User: The target is an NAD dependent epimerase/dehydratase family protein from Pseudomonadaceae.

Target sequence: MRILLVGAGGFIGRHLHAALRAASHRVLASARRPDPAAPGDWCRLDLAELARDPQAFVWPEGVELVINAAGLLSTDGKQLHEVQHRGACALFELAAAHGARVLQISALGAEP

Starting minibinder: MSDRELAARFGADAERVAELDALDGDDDAPLEVVFPRDTPLPDAIEFVIDLIRRPSSGRRIIRLVLPLPDGERR

In silico complex, binder last:
């Protein structure tokens, strides 16, 4: 399965990335600033930029599932929470427009 | 096997999530799967692997709530 994994550099994202690749899925990992030396296929995706201009992101070909792990951890809950929410909404709309399903990862205690 | 039945096998609760309805306009309501606080992270990851391996039931959005310790990350 072709999977877009958003927030693959985070705590949960790293675990998912390894497990998905071990299960032989074709994972396109994304981060705000991908490490060019990191193994696997990576692209740049910043949810704040996506919220402002969803059309600027070139949607990867053949993605069947989007996993958003970017909203799990916050060292400052105020600003990151709002940006993550708007970015996630933009991501969901892009996924719907391209026929991809969405798996949203949240932590216990996240507010609606 | 349904997504609800799979969640139950992992000891998780699966309920409809109204706040995601605005993002998914089809007949299948978004599903929230909540793991108990004592669930080991590897078990929750295994659930994800099993979930995505199965054919879709037409459900577009699933929210997965993971048990994270005390909000601290080290």
């Amino acid at each position: 399965m072709r999977i877009l994994l958003v927030g693959a550099g985070g705590f949960i994202g790293r675990h998912l990335h390894a497990a998905l690749r071990a299960a032989s899925h074709r994972v396109l990992a994304s981060a705000r600033r991908p490490d060019p030396a990191a193994p696997g296929d990576w692209c740049r995706l910043d949810l704040a930029e996506l919220a402002r201009d969803p059309q600027a992101f070139v949607w990867p070909e053949g993605v069947e599932l989007v996993i958003n792990a970017a909203g799990l951890l916050s060292t400052d809950g105020k600003q990151l929470h709002e940006v993550q929410h708007r970015g996630a909404c933009a991501l969901f709309e892009l996924a719907a427009a391209h026929g991809a399903r969405v798996l949203q990862i949240s932590a216990l205690g996240a507010e609606p | 096997m349904s997504d609800r039945e799979l969640a139950a096998r992992f000891g998780a609760d699966a309920e409809r999530v109204a706040e995601l309805d605005a993002l998914d306009g089809d007949d299948d309501a978004p599903l929230e799967v909540v793991f108990p606080r004592d669930t080991p992270l590897p078990d929750a990851i295994e659930f994800v692997i099993d979930l995505i391996r199965r054919p879709s039931s037409g459900r577009r959005i699933i929210r997965l709530v993971l048990p994270l310790p005390d909000g601290e990350r080290r």

All structures and effects here are computed rather than measured, with each effect drawn from a comparison of predicted interfaces.

What do the binder substitutions L23Y and I52V do?

Model: The calculation finds essentially no change, so the starting design remains the template for further substitutions. Binder Val52, though smaller than isoleucine, still reaches target His25 and Leu65. Binder Tyr23 gives up the leucine's contact with target Phe92, but binder Ile61 picks it up, which may compensate.

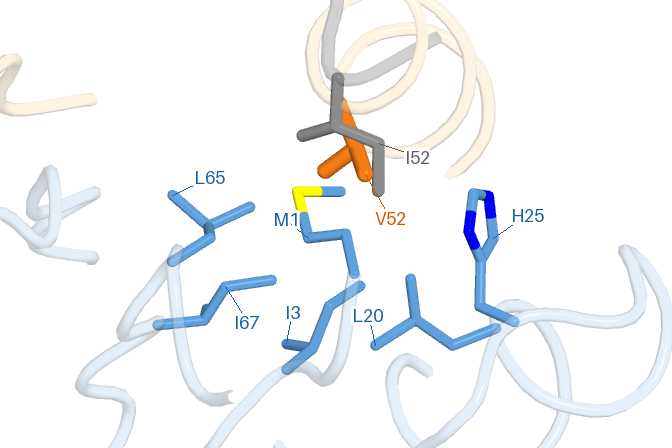
I52V near target His25 and Leu65, with the old side chain gray, the new one orange and target residues blue. Dashes in these pictures mark polar contacts in a single prediction; only those that persist from model to model count as bonds in the text.

User: What about I49M, L64I and L66I?

Model: This candidate is a predicted gain and becomes the template. On the binder's third helix, Met49 keeps the contacts with target Ala19 and Leu20. On its second strand, Ile64 retains target Ile105 but leaves Leu103, while Ile66 switches from target Ile105 to Ile12. Both keep their backbone hydrogen bonds to the target's strand, and binder Leu68 adds one to target Leu108. Beta-branched isoleucine suits strands and may support this longer pairing, though no substitution can be credited alone.

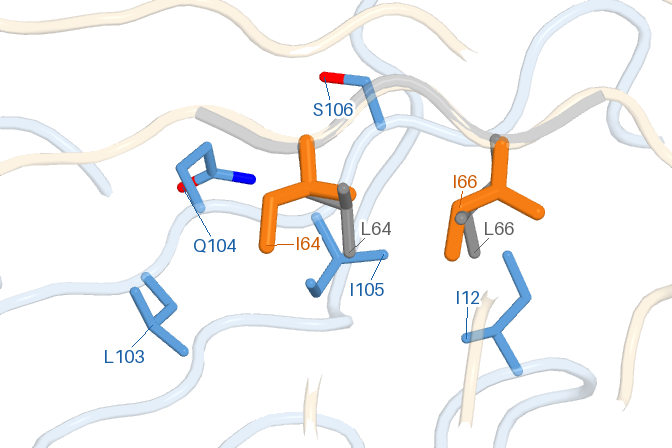
L66I and L64I beside target Ile12, Leu103 and Ile105.

User: How do I62P and I64L fare?

Model: They are disfavored by the calculation. Binder Ile62 forms backbone hydrogen bonds with target Val102 and Gln104. Proline has no amide hydrogen to donate, and the Val102 bond disappears, as does the one from binder Arg60. Binder Leu64 trades target Ile105 for Leu103. Frayed strand pairing is the likely cost.

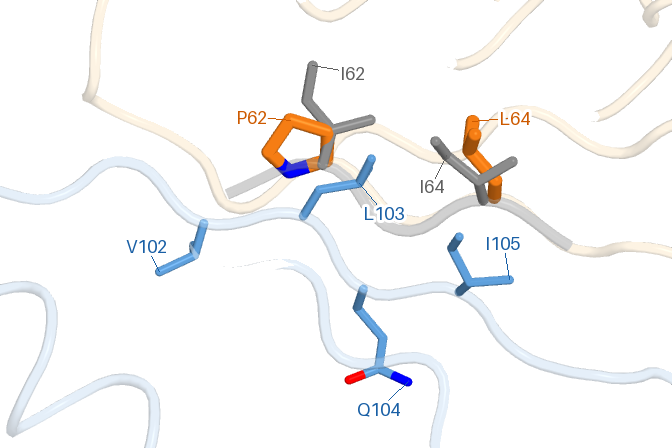
I64L and I62P along target Val102 to Ile105.

User: And L41M with R63L?

Model: That pair is a predicted loss. In the binder helix, Met41 keeps target Phe11 and His15 and adds Ile12. In the binder strand, Leu63 rests against target Gln104 as arginine does. These contacts don't explain the decline.

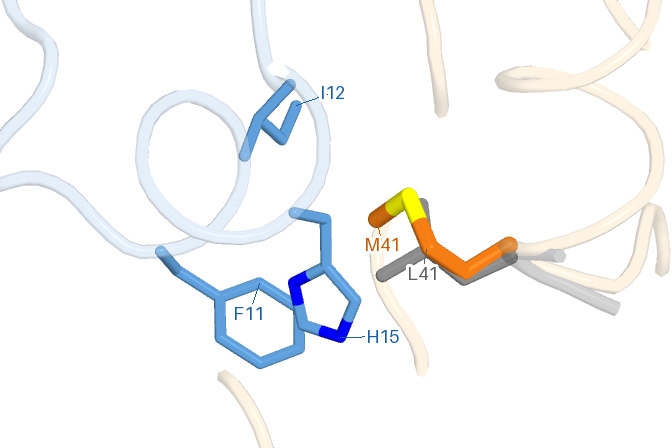
L41M near target Phe11, Ile12 and His15.

User: What happens with I45K and L68M?

Model: The calculation disfavors them. The binder's helical Ile45 sits against target His15 and Leu16, whereas lysine exchanges Leu16 for Ala19. In the loop after the binder strand, Met68 keeps target Phe11 and Ala107 but loses Ile12. Bringing a charge to a largely nonpolar surface while giving up hydrophobic contacts may account for the result.

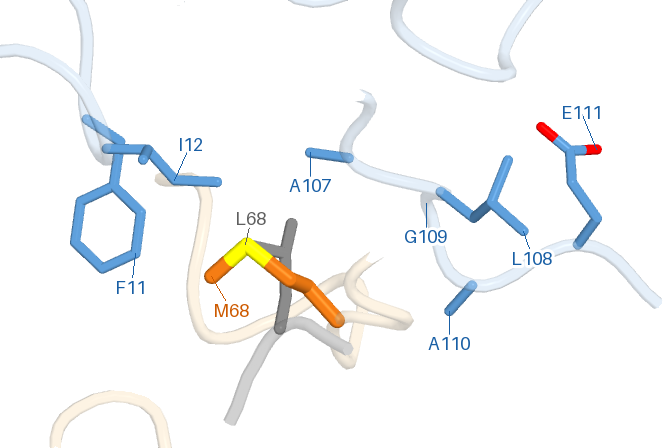
L68M among target Phe11, Ile12, Ala107 and Leu108.

User: How about I52Q and L68W?

Model: The predicted loss is large. In the template, binder Ile52 meets target His25 and Leu65, and binder Leu68 fits against target Phe11, Ile12 and Ala107. This candidate cannot be placed reliably, so its contacts are unknown. Glutamine may be too polar for its site, or tryptophan too bulky.

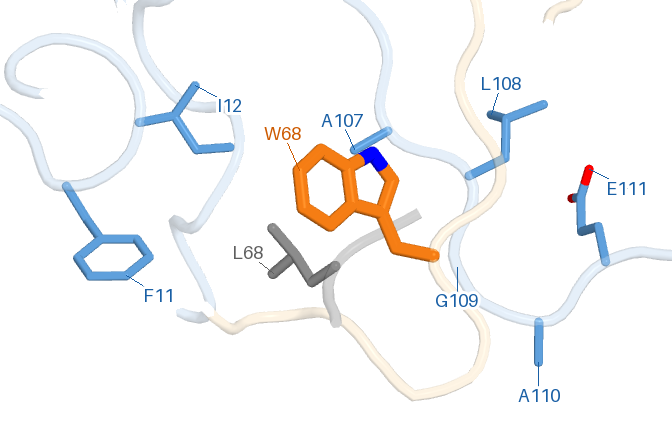
L68W with target Phe11, Ile12 and Ala107 to Glu111.

User: What do I45M, L51V and I52Y give?

Model: They are strongly disfavored by the calculation. All three alter the binder helix, where Ile45 covers target His15 and Leu16, Leu51 meets target Leu103, and Ile52 meets target His25 and Leu65. No trustworthy arrangement of the complex emerges. The new residues remain largely hydrophobic, which suggests that shape also matters on this face.

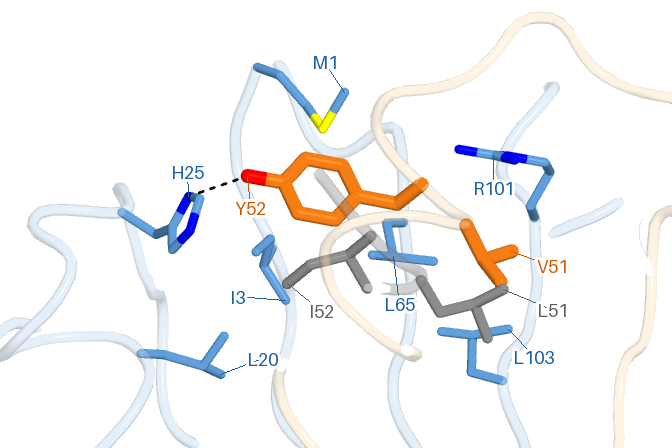
I52Y and L51V near target His25, Leu65 and Leu103.

User: And E32R, V48A and R74E?

Model: This candidate shows a predicted loss. Binder Val48 lies against target Leu16, which the shorter alanine only grazes, and nearby binder Leu51 loses target Leu103. Binder position 32 makes no lasting contact either way, and the terminal Glu74 merely brushes target Phe11. Thinner helix packing is a plausible cause, although the charge reversals could contribute.

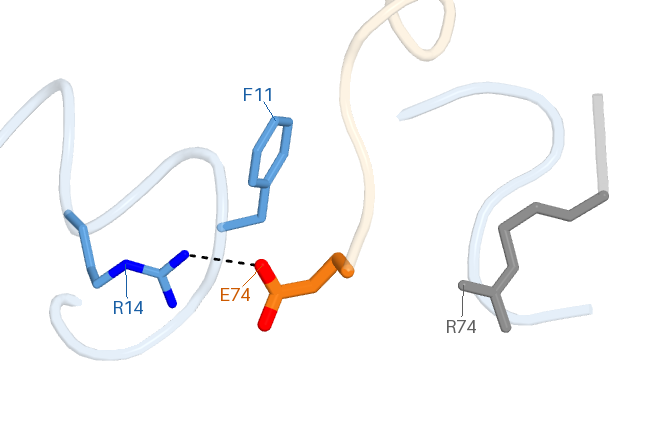
R74E near target Phe11 and Arg14, with the old binder overlaid on the new pose.

User: What is the effect of I45P and S56A?

Model: A large predicted loss. Binder Pro45 still touches target His15 and Leu16, but proline interrupts helical hydrogen bonding and may strain the binder helix. In the following loop, Ala56 lacks the serine's contact with target Arg101. Either change could matter.

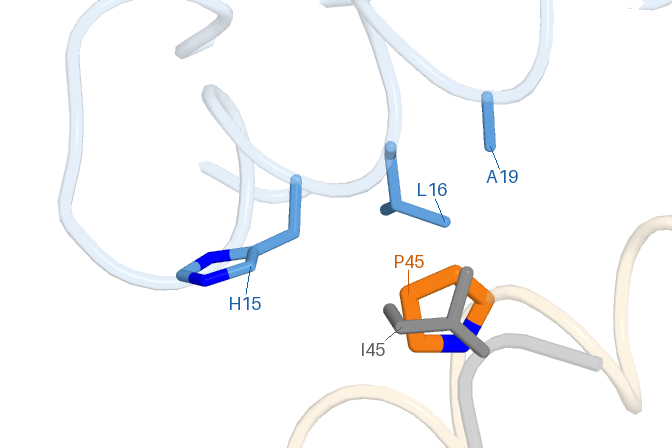
I45P facing target His15, Leu16 and Ala19.

User: How do P67Y and R74Q fare?

Model: The calculation favors them, and this candidate becomes the template. Binder Arg74 has no stable contact, but Gln74 settles among target Ile12, Ala69, Ala70, Gly71 and Ala107. Its backbone hydrogen-bonds to target Phe11 and Ile12, and its side chain to the backbone of target Ala69, Ala70, Ile105 and Ala107. An amide that both donates and accepts hydrogen bonds seems well suited to that pocket. Binder Tyr67 also leans on target Leu108, which proline hardly reaches, so both substitutions may contribute.

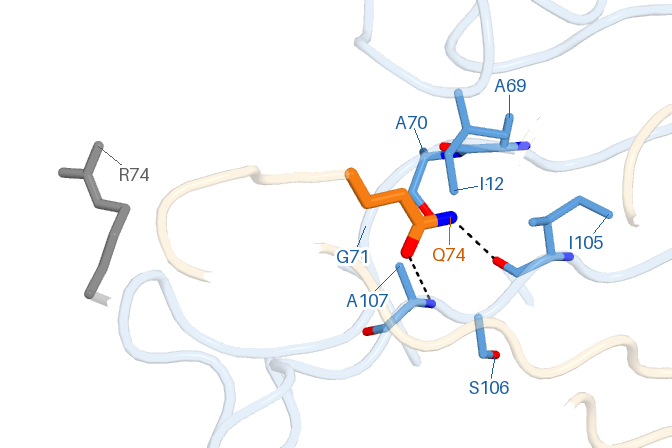
R74Q among target Ile12, Ala69, Ala70, Gly71 and Ala107, with the old binder overlaid on the new pose.

User: What about R60Y and I66F?

Model: They bring a large predicted loss. In the loop before the binder strand, Arg60 touches target Ala96 and hydrogen-bonds to the backbone of Ala100 and Val102, while tyrosine only skims target Arg101 and Val102. Binder Phe66 gains target Ile12 and Ile105, but binder Gln74 loses part of its network, perhaps crowded by the ring.

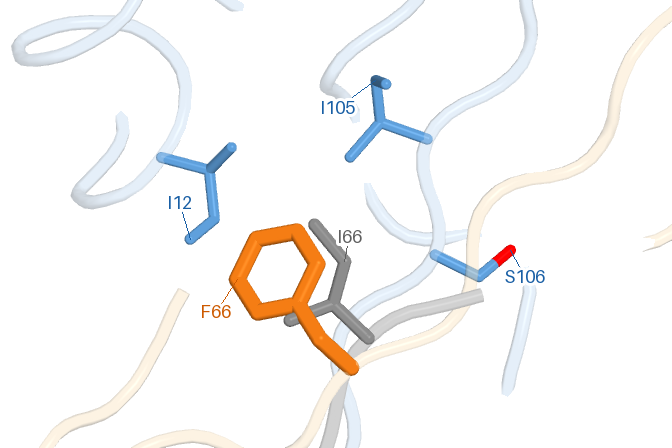
I66F beside target Ile12, Ile105 and Ser106.

User: And L41N with Q74W?

Model: The calculation strongly disfavors this candidate. Binder Leu41 covers target Phe11 and His15, whereas polar asparagine scarcely reaches Phe11. Binder Trp74 keeps a contact with target Ile12 but none of glutamine's hydrogen bonds. Losing helix packing and the terminal anchor together probably explains the size of the drop.

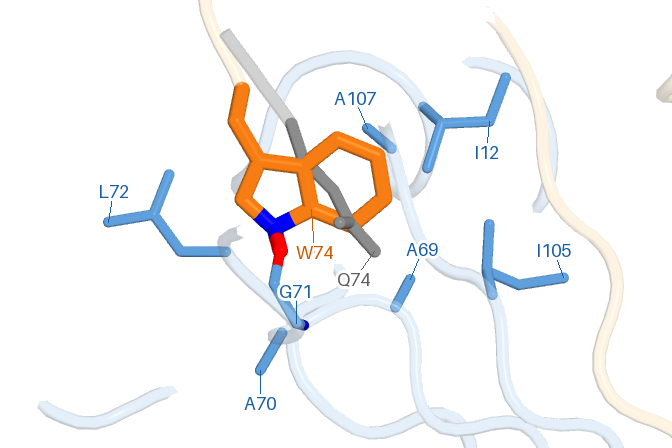
Q74W near target Ile12, Ala69 to Leu72 and Ala107.

User: What do R59W and P69M do?

Model: The result is a large predicted loss. In the binder's loops, Trp59 gains packing with target Leu65, Arg101 and Val102, where arginine only grazes Arg101, and Met69 makes a faint new contact with target Ala110. However, binder Arg60 loses its hydrogen bond to target Ala100, and binder Gln74 loses its bond to target Phe11 and its packing with Ile12. The added surface apparently cannot make up for the disturbed anchors.

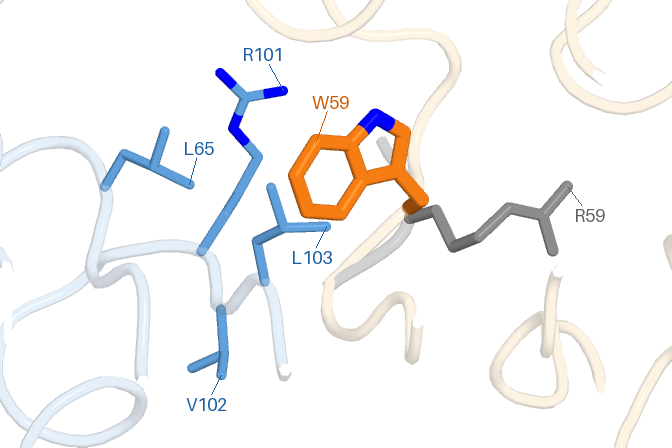
R59W against target Leu65, Arg101 and Val102.

User: How about I61V, I64L and V65E?

Model: These binder strand substitutions are heavily disfavored by the calculation. Val61 loses a light touch on target Phe92. Leu64 adds target Leu103, which binder Leu51 gives up. Glu65 stays against target Leu108, replacing valine with a charge beside a hydrophobic side chain, a likely penalty. Binder Gln74 also loses hydrogen bonds to target Phe11 and Ala69.

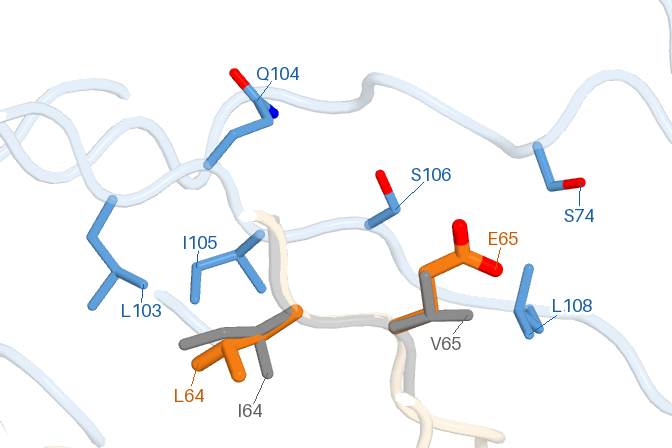
I64L and V65E along target Leu103, Ile105 and Leu108.

User: What happens with D21E and D43V?

Model: They give a predicted gain and are carried into the template. Binder positions 21 and 43, in the second and third helices, make no persistent target contact before or after. Elsewhere, binder Ile61 now rests on target Val102. An indirect effect on the binder's fold is possible, but the contacts offer no clear explanation.

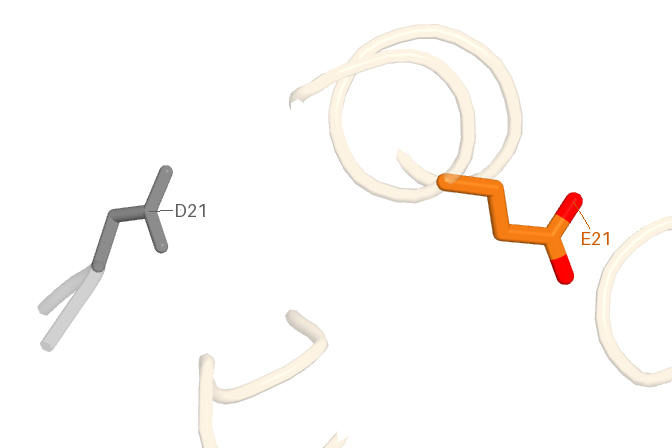
D21E with the old binder overlaid on the new pose and no target residue close enough to draw.

User: And L20I, I52V and P55E?

Model: This candidate is disfavored by the calculation. Binder position 20 stays clear of the target. Binder Val52 keeps target His25 and Leu65 and adds target Leu20, while binder Glu55 newly engages target Met1 and Arg101. Yet binder Gln74 loses packing with target Ile12 and hydrogen bonds to Phe11 and Ala69, which may outweigh those additions.

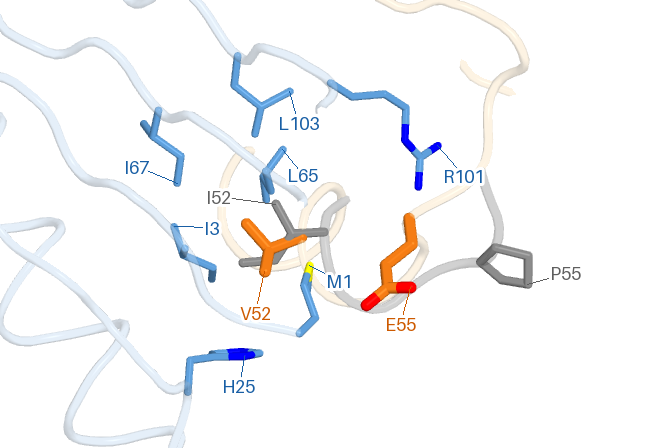
I52V and P55E near target Met1, His25, Leu65 and Arg101.

User: What do L23Y and E72A give?

Model: A large predicted loss. Neither leucine nor tyrosine at binder position 23 holds a target contact here. Binder Glu72 lies against target Phe11, and alanine forfeits that contact. Binder Gln74 also loses its Phe11 bond and Ile12 packing, suggesting that Glu72 helps position the tail. L23Y is part of the earlier neutral candidate, which points toward E72A without isolating it.

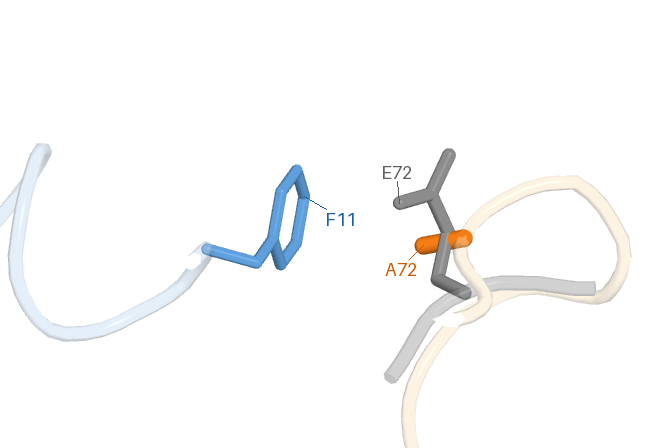
E72A beside target Phe11.

User: Which design comes out best overall?

Model: The template carrying D21E, D43V, I49M, L64I, L66I, P67Y and R74Q. It is a large predicted gain over the start, and its interface is modelled with confidence.

Its sequence: MSDRELAARFGADAERVAELEALDGDDDAPLEVVFPRDTPLPVAIEFVMDLIRRPSSGRRIIRIVIYLPDGERQ

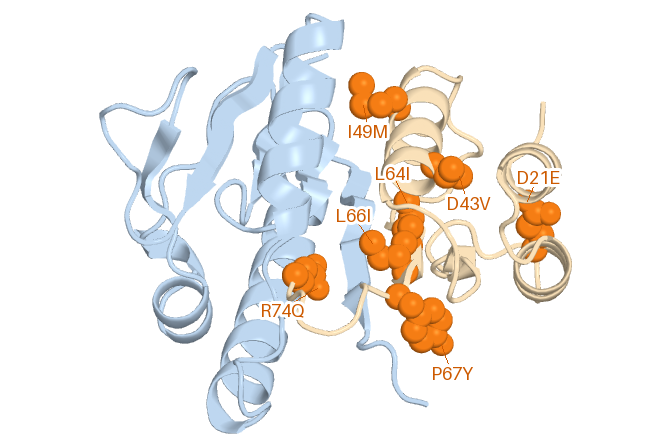
The final complex, with the target pale blue, the binder pale orange and side chains that differ from the start as orange spheres.

User: What does this target want from a binder?

Model: The predictions favor a binder strand paired with target Val102 to Leu108, running from binder Arg60 to Leu68. The preferred version has isoleucines at 62, 64 and 66, with Val65 and Tyr67 covering target Leu108.

Beside it, they favor a helix of medium-sized nonpolar side chains. Binder Leu41, Ile45, Val48 and Met49 follow the target helix from Phe11 to Leu20, while binder Leu51 and Ile52 reach target Leu103, His25 and Leu65. At the binder's tail, they favor Gln74 bonding to target backbone around Ala69 and Ala107, with binder Glu72 against target Phe11.

The disfavored candidates suggest avoiding proline at binder positions 45 and 62, polar or charged residues at 41, 45, 52 and 65, and large aromatics at 52, 59, 60, 66, 68 and 74. Because the substitutions come in groups, these remain inferences. Added contacts elsewhere bring no predicted gain in any candidate that also loosens the strand pairing or the hydrogen bonds of binder Gln74.